A lone glutamate sits among the lysines and arginines of the site considered here, on a YokE-like PH domain-containing protein from Clostridia. It lies in a beta strand of this target, and the binder set against that strand is a nanobody (VHH) of 123 residues. All structures and outcomes below are computed predictions, and none has been confirmed by experiment.

Target sequence: MAIKIYTENFPEKIMEKLFSNHVISQKDDILAVYVNTFLGHINDACIITPEKIIQWINKRNAVERKVLSFKKIKDITYEEKGLYGYINYHLSTKKTFVIKLNRQDGEKFYNLSRETWEKSEE

Starting nanobody: QVKLEESGGGSVQAGGSLRLSCAASGHIDGILSRGWFRQVPGKEREGVARIATASGSTWYADSVRDRFTISQDNAKNTVYLQMNSLKLEDTAIYYCTLATTTEGDYRLTREVWGQGTQVTVSS

The predicted pose of the binder on its target:
């Protein structure tokens, strides 16, 4: 399995798959992509835009796409446990939307999320 | 939980017809669309047809346009695929799909599919 975060020079094959699966669209301004691949297959991905976080989970018999608007976020925290980093998007409803990432890349993606969210609040 | 059950597959001579059915069961809210894709072993899956549940708008892959017709019976939670003028290249496993979307703290879109039904077209 290969896990990568891109903030520039987005791989054409990965972006093509995200477009063709309707995970992202031409009107989305893509700031960062976290992608987990195995043998060329994207198992899951997370995308940061100026307005929202997109999470895509691509299972054999089911696909889920979750879109979280920055407008719903009250705070973002980060913690590490075992092999994983956890980004906690705390919502105004007091619920938490959680993204689990590879530990070595988790803090980087958290920092990107928080920086983008703070700009959206301006 | 949504469960999809396909039926109507089988073997047919080229030029023949088959009708696939797919019944959805379980509590289903927020249905956006229903559809079919197919897969030949060793190849990527290919979308075949899709119908928007509310509007009835349809989409077809170019390879099946004018030969296949998708329809739905929303009261029975069932989608159908009428396949006419079948060709050897239509041989594949056909999967029913159902997409839902819900709004809440975040927008959730889910697409699920069934176990598939074999369609075999012979000369």
């Amino acid at each position: 399995m290969a896990i990568k975060i891109y903030t520039e020079n987005f791989p054409e094959k990965i972006m093509e798959k995200l477009f063709s699966n309707h995970v992202i669209s031409q009107k989305d301004d893509i700031l960062a992509v976290y992608v987990n691949t195995f043998l060329g297959h994207i198992n899951d991905a997370c995308i940061i835009t100026p307005e929202k976080i997109i999470q895509w989970i691509n299972k054999r018999n089911a696909v889920e796409r979750k879109v979280l608007s920055f407008k719903k976020i009250k705070d973002i925290t980060y913690e590490e446990k075992g092999l994983y980093g956890y980004i906690n998007y705390h919502l105004s409803t007091k619920k938490t939307f959680v993204i689990k990432l590879n530990r070595q890349d988790g803090e980087k993606f958290y920092n990107l999320s928080r920086e983008t969210w703070e700009k959206s609040e301006e | 939980q949504v469960k999809l059950e396909e039926s109507g597959g089988g073997s047919v001579q080229a030029g023949g017809s088959l009708r696939l059915s797919c019944a959805a069961s379980g509590h289903i809210d927020g249905i956006l669309s229903r559809g079919w894709f197919r897969q030949v072993p060793g190849k990527e899956r290919e979308g075949v047809a899709r119908i928007a549940t509310a509007s009835g708008s349809t989409w077809y892959a170019d390879s099946v346009r004018d030969r296949f017709t998708i329809s739905q019976d929303n009261a029975k939670n069932t989608v159908y695929l009428q396949m006419n003028s079948l060709k050897l290249e239509d041989t594949a496993i056909y999967y029913c799909t159902l997409a839902t979307t819900t709004e809440g703290d975040y927008r959730l879109t889910r697409e699920v599919w069934g176990q598939g039904t074999q369609v075999t077209v012979s000369s």

Residues are numbered sequentially along each chain, not by an antibody scheme. In the starting model, the binder's CDR3 loop runs alongside the target strand, with binder R107, T109 and E111 forming backbone hydrogen bonds to target V67, R65 and V63, respectively. Binder R110 makes a salt bridge with the lone glutamate, target E64. At one end, binder G104 to Y106 meet a patch of basic and hydrophobic residues; at the other, binder framework residue W113 rests on target R60 to V63. Every replacement is made in the binder, on the best design so far.

## Step 1: position 108

The replacement is L to Y at position 108, where the CDR3 leucine lies against target E64 and K66. With this variant, binding is expected to decrease sharply relative to the starting design. No reliable bound arrangement emerges, so the tyrosine's contacts cannot be read. The loop in its present sequence may accommodate the larger ring poorly, and the leucine stays.

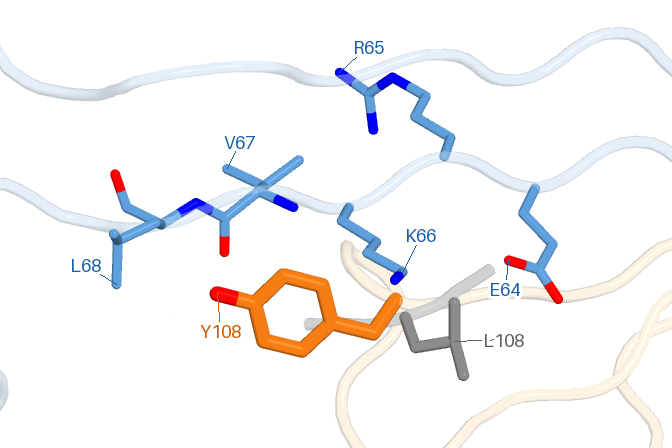
L to Y at position 108, laid onto the earlier design's pose, with the old side chain gray, the new one orange and target E64 to L68 blue. The close-ups each come from a single predicted structure, whose polar contacts are dashed; a bond that most other predictions lack is treated as absent in the text.

## Step 2: position 105

D to S at position 105 replaces a CDR3 aspartate that touches target L91 and T93, hydrogen-bonds to T93 and forms a salt bridge with K95. With serine, the binder is predicted to hold the target far less firmly. Its placement becomes uncertain. Serine can hydrogen-bond but is shorter and uncharged, so loss of the pairing with K95 is a plausible cause.

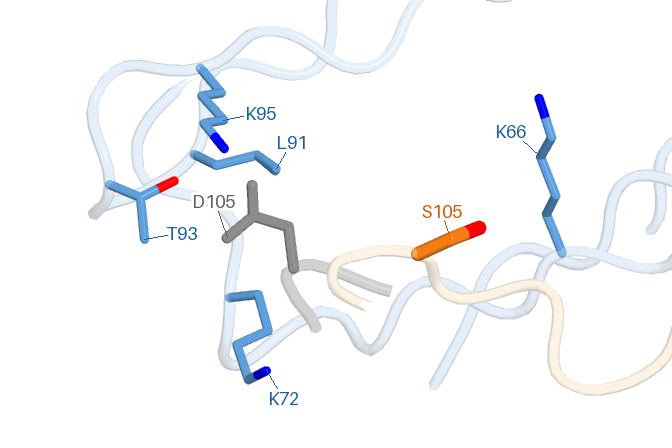
D to S at position 105, overlaid on the earlier pose near target L91, T93 and K95.

## Step 3: positions 108 and 109

L to Y at position 108 is combined with T to L at position 109. The original leucine contacts target E64 and K66, and the threonine pairs through its backbone with target R65. Compared with the starting design, the variant's predicted binding is judged much worse. The complex is too uncertain to assign contacts. The result resembles step 1, suggesting that leucine at 109 does not offset the tyrosine here.

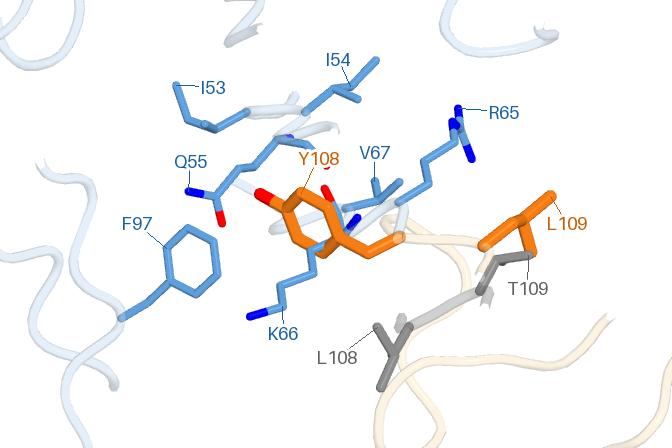
L to Y at position 108 and T to L at position 109, overlaid on the earlier pose with target residues including R65, K66 and V67.

## Step 4: positions 107 and 109

R to E at position 107 accompanies T to L at position 109. The old residues bond through their backbones to target V67 and R65, respectively. In the model, this variant behaves as an improved binder, and it becomes the best design so far.

Both backbone bonds persist, and binder V112 now rests against target A62. Exchanging a positive charge for a negative one may suit this basic surface, although E107 forms no salt bridge. Neither replacement is tested alone, so the gain belongs to the pair, and both are carried forward.

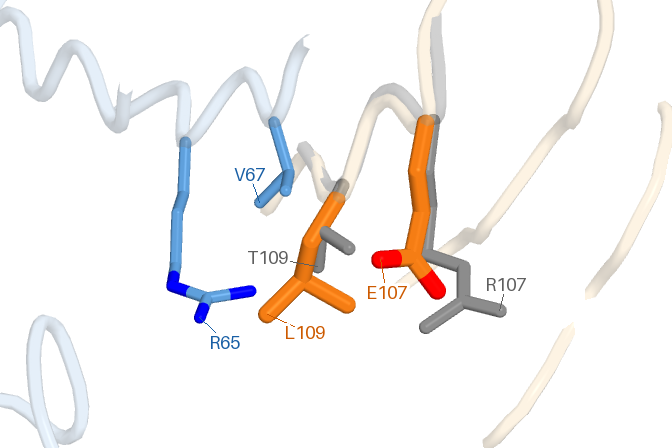
R to E at position 107 and T to L at position 109, beside target R65 and V67.

## Step 5: positions 105 and 106

This step makes D to E at position 105 and Y to M at position 106. The aspartate engages target L91, T93 and K95, while the tyrosine lies against target K66, L68 and F97. In comparison to the best design so far, the binder carrying both shows a large loss of predicted affinity. It has no dependable docked position. Glutamate keeps the charge but may overreach, and methionine lacks the flat aromatic surface; either could be responsible.

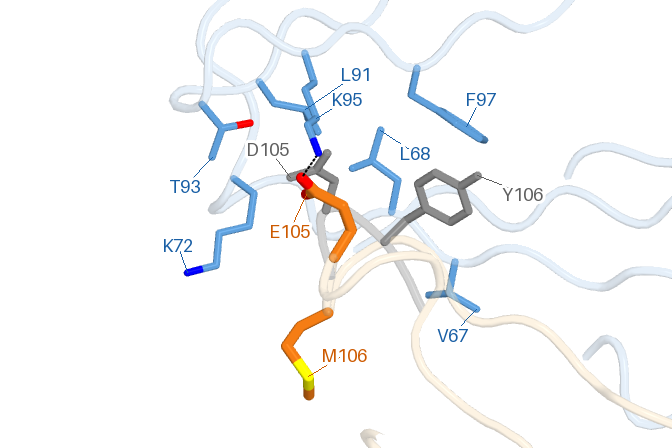
D to E at position 105 and Y to M at position 106, near target L68, L91, T93, K95 and F97.

## Step 6: positions 110 and 111

R to Y at position 110 is paired with E to G at position 111. The arginine lies against target E64 and pairs with its charge, and the glutamate shares a backbone bond with target V63. Once both are made, binding is expected to fall far below that of the best design so far. The model cannot place the binder with confidence. Tyrosine gives up the positive charge near E64, and glycine may loosen the paired strand, but these effects cannot be separated.

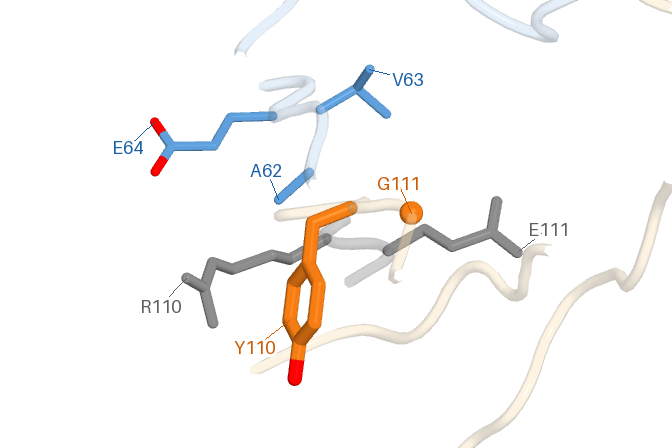
R to Y at position 110 and E to G at position 111, beside target A62, V63 and E64.

## Step 7: positions 105 and 109

The replacements are D to R at position 105 and L to G at position 109. The aspartate contacts target L91, T93 and K95, and the leucine's backbone pairs with target R65. With these changes, the modelled binder holds the target much less firmly. No trustworthy contacts are available. Arginine could be repelled by K95, while glycine, a poor strand former, could weaken the backbone pairing.

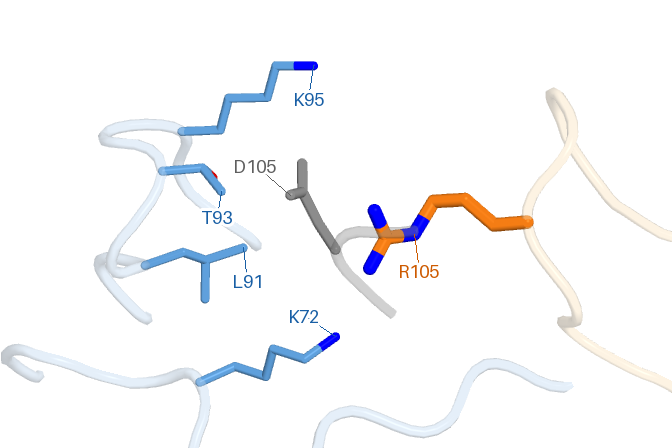
D to R at position 105, overlaid on the earlier pose among target K72, L91, T93 and K95.

## Step 8: position 104

G to S at position 104 adds a side chain to a CDR3 residue whose backbone hydrogen-bonds to K72, in a target helix. Against the best design so far, computed binding is judged far worse. The bound geometry is unresolved. Glycine can adopt backbone angles that are costly for other residues, and the loop may need that freedom here.

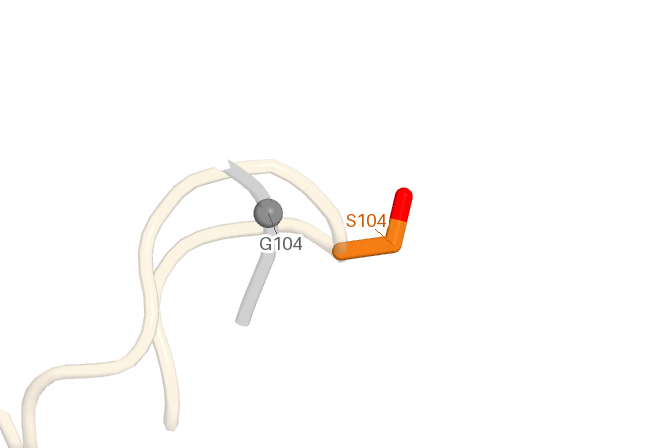
G to S at position 104, overlaid on the earlier pose, with no target residue near enough to draw.

## Step 9: positions 107 and 108

E to L at position 107 comes with L to D at position 108. The glutamate's backbone pairs with target V67, and the leucine touches target E64 and K66. The variant is predicted to behave as a severely compromised binder. No convincing complex forms in the model. Position 107 loses a possibly useful charge, while position 108 trades a hydrophobic surface for an acid next to E64, and either might account for the loss.

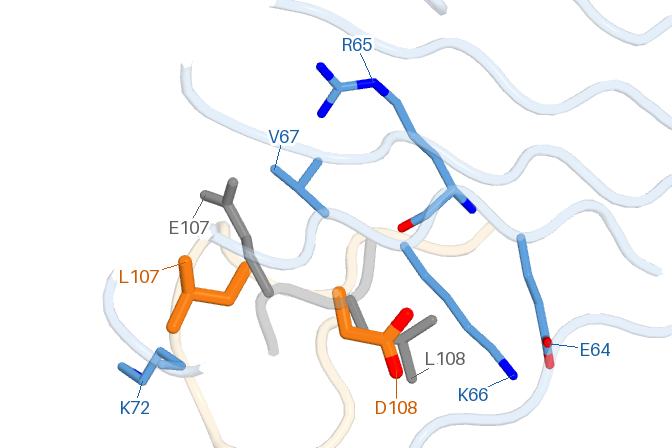
E to L at position 107 and L to D at position 108, overlaid on the earlier pose beside target E64 to V67 and K72.

## Step 10: positions 107 and 110

E to W at position 107 and R to F at position 110 replace, respectively, the backbone partner of target V67 and a side chain paired with target E64. Relative to the best design so far, the binder carrying them shows a steep drop in computed affinity. Where the rings would sit remains uncertain. Both replacements exchange a flexible, charged side chain for a bulky aromatic one, which may be a poor match for this charged stretch.

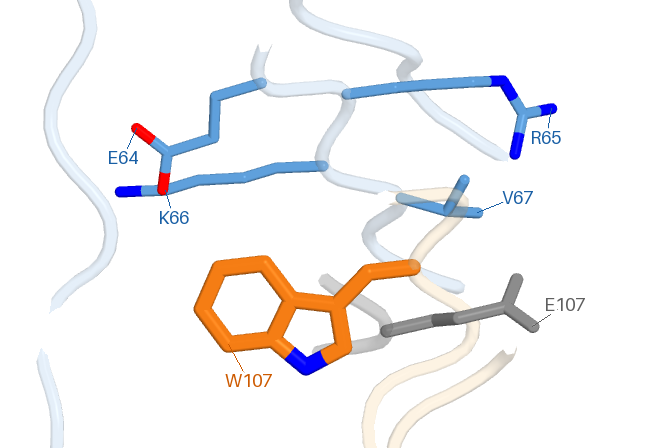
E to W at position 107, with target E64, R65, K66 and V67.

## Step 11: position 107

E to D at position 107 shortens the side chain by one methylene group, at a residue whose backbone bonds to target V67. Binding of this variant is expected to decrease greatly relative to the best design so far. The model offers no reliable arrangement, and the earlier contacts do not explain the loss. Negative charge alone is evidently insufficient; glutamate's reach, or its greater compatibility with a strand, may matter.

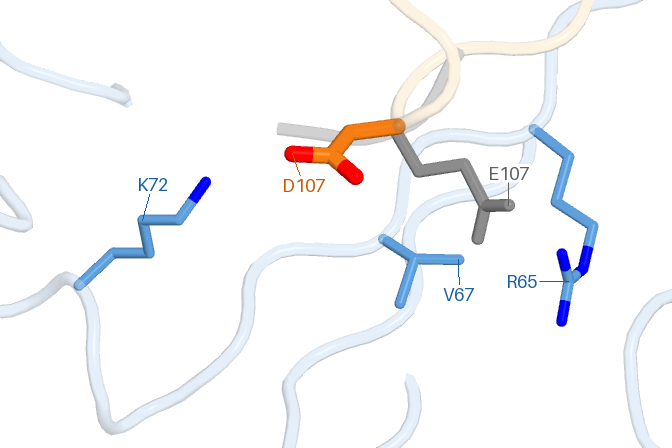
E to D at position 107, overlaid on the earlier pose near target R65, V67 and K72.

## Step 12: position 106

Y to K at position 106 replaces the ring that rests on target K66, L68 and F97. With lysine, the binder is predicted to grip the target far more weakly. Its position on the target is no longer well defined. Lysine probably covers L68 and F97 less well, and it would bring a positive charge close to K66.

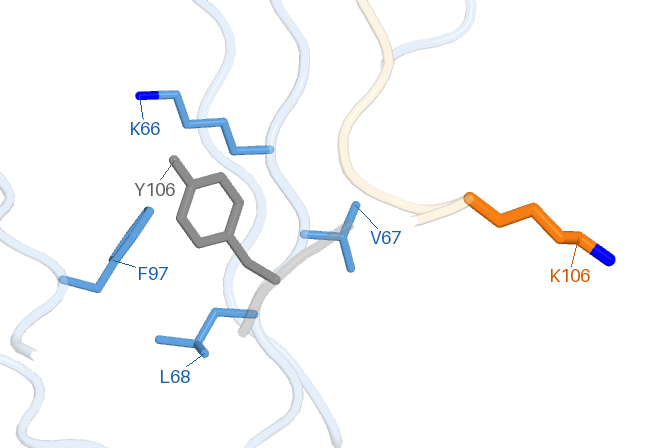
Y to K at position 106, overlaid on the earlier pose against target K66, V67, L68 and F97.

## Step 13: positions 106 and 108

Y to L at position 106 is joined by L to F at position 108. The tyrosine contacts target K66, L68 and F97, and the leucine contacts target E64 and K66. Set against the best design so far, predicted binding is judged much poorer. New contacts cannot be assigned. Hydrophobicity without a ring may be inadequate at 106, although the phenylalanine at 108 could also contribute.

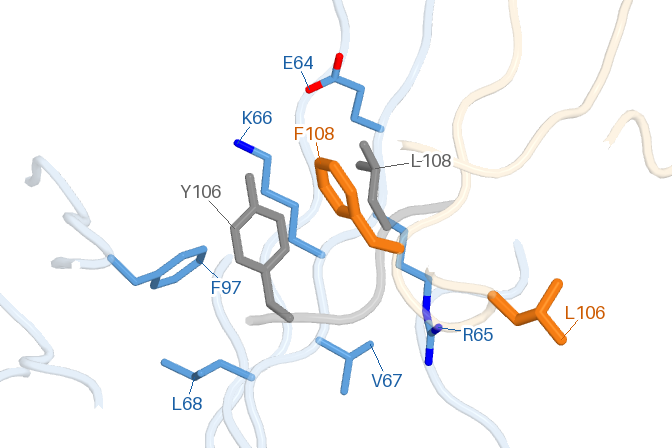
Y to L at position 106 and L to F at position 108, overlaid on the earlier pose with target E64 to L68 and F97.

## Step 14: position 103

E to Y at position 103 changes a CDR3 residue that has no persistent contact with the target. The variant behaves as a stronger binder in the prediction and becomes the best design so far, so Y103 is carried forward. The tyrosine makes no lasting contact either, leaving the gain unexplained by contacts. An indirect effect on the loop's shape is possible.

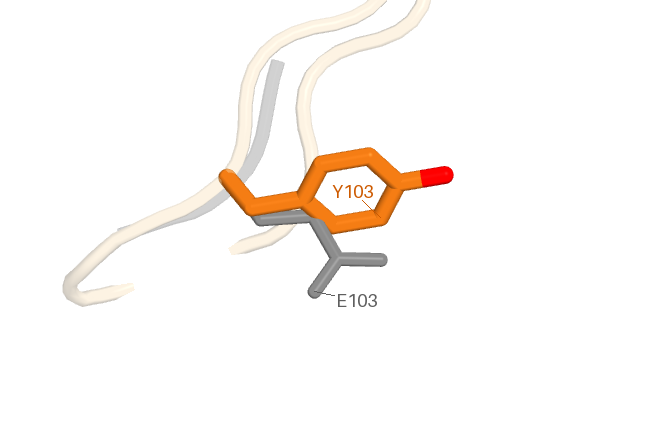
E to Y at position 103, with no target residue close enough to be shown.

## Step 15: positions 107 and 110

E to L at position 107 is combined with R to L at position 110. The glutamate pairs through its backbone with target V67, and the arginine forms a salt bridge with target E64. In comparison to the best design so far, this binder shows a large loss of modelled affinity. It settles into no dependable pose. Leucine could in principle keep the backbone bond, so the loss of one or both charged side chains is the likelier cause.

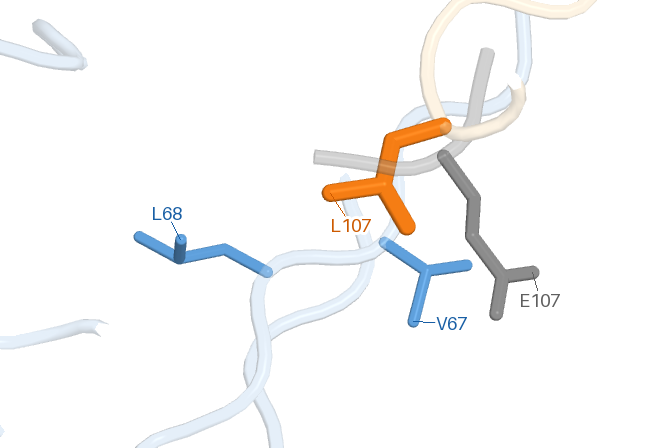
E to L at position 107, overlaid on the earlier pose beside target V67 and L68.

## Step 16: positions 101 and 108

The replacements are T to R at position 101 and L to Y at position 108. The CDR3 threonine has no consistent target contact, while the leucine lies against target E64 and K66. With both in place, binding is expected to increase relative to the best design so far, and both are kept.

Y108 retains the contacts with E64 and K66 and adds a hydrogen bond to E64, whereas R101 has no regular partner on the target. The new bond may help, but the same tyrosine fares badly in steps 1 and 3. Its value therefore seems to depend on the surrounding loop, whether on R101, on replacements kept earlier, or on both.

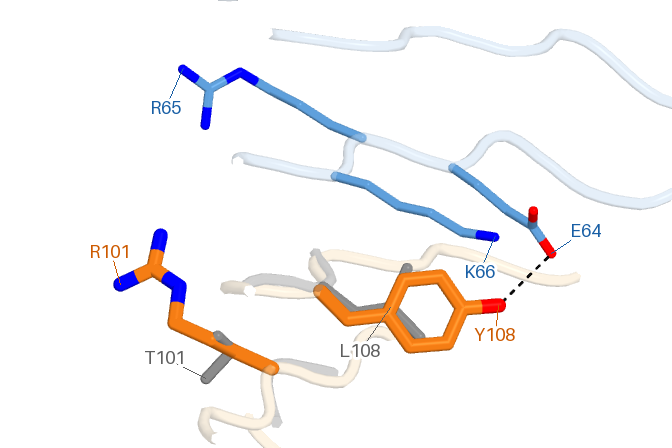
T to R at position 101 and L to Y at position 108, with target E64, R65 and K66.

## The resulting design

The best design overall comes from step 16. It carries R101, Y103, E107, Y108 and L109, and is predicted to bind far better than the start, with a confidently modelled interface.

Final nanobody: QVKLEESGGGSVQAGGSLRLSCAASGHIDGILSRGWFRQVPGKEREGVARIATASGSTWYADSVRDRFTISQDNAKNTVYLQMNSLKLEDTAIYYCTLATRTYGDYEYLREVWGQGTQVTVSS

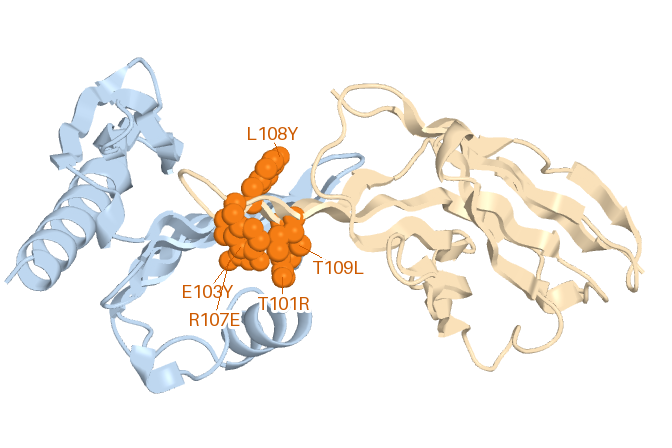
The whole final complex, with the target pale blue, the binder pale orange and the side chains that differ from the start as orange spheres.

## What the target asks of a binder

The predictions favor a CDR3 that pairs with the target strand, with the backbones of binder positions 107, 109 and 111 bonded to target V67, R65 and V63. Side chains appear to matter even at these positions: glutamate at 107 with leucine at 109 is the preferred combination. At one end, the predictions favor glycine at 104 by target K72, aspartate at 105 for target T93 and K95, and tyrosine at 106 over target K66, L68 and F97.

Target E64 is met by binder R110, which still touches it in the final model although the salt bridge is absent, and by position 108, where leucine serves and tyrosine is favored only in the final loop sequence. Binder V112, W113 and G114, never varied, complete the interface along target R60 to V63. Positions 101 and 103 accept large side chains without steady contact.

The predictions disfavor serine at 104 or 105, lysine at 106 and aspartate at 107. Glycine at 109 or 111, an acid at 108, and hydrophobic or aromatic residues at 107 or 110 also look best avoided, though that evidence comes only from paired replacements.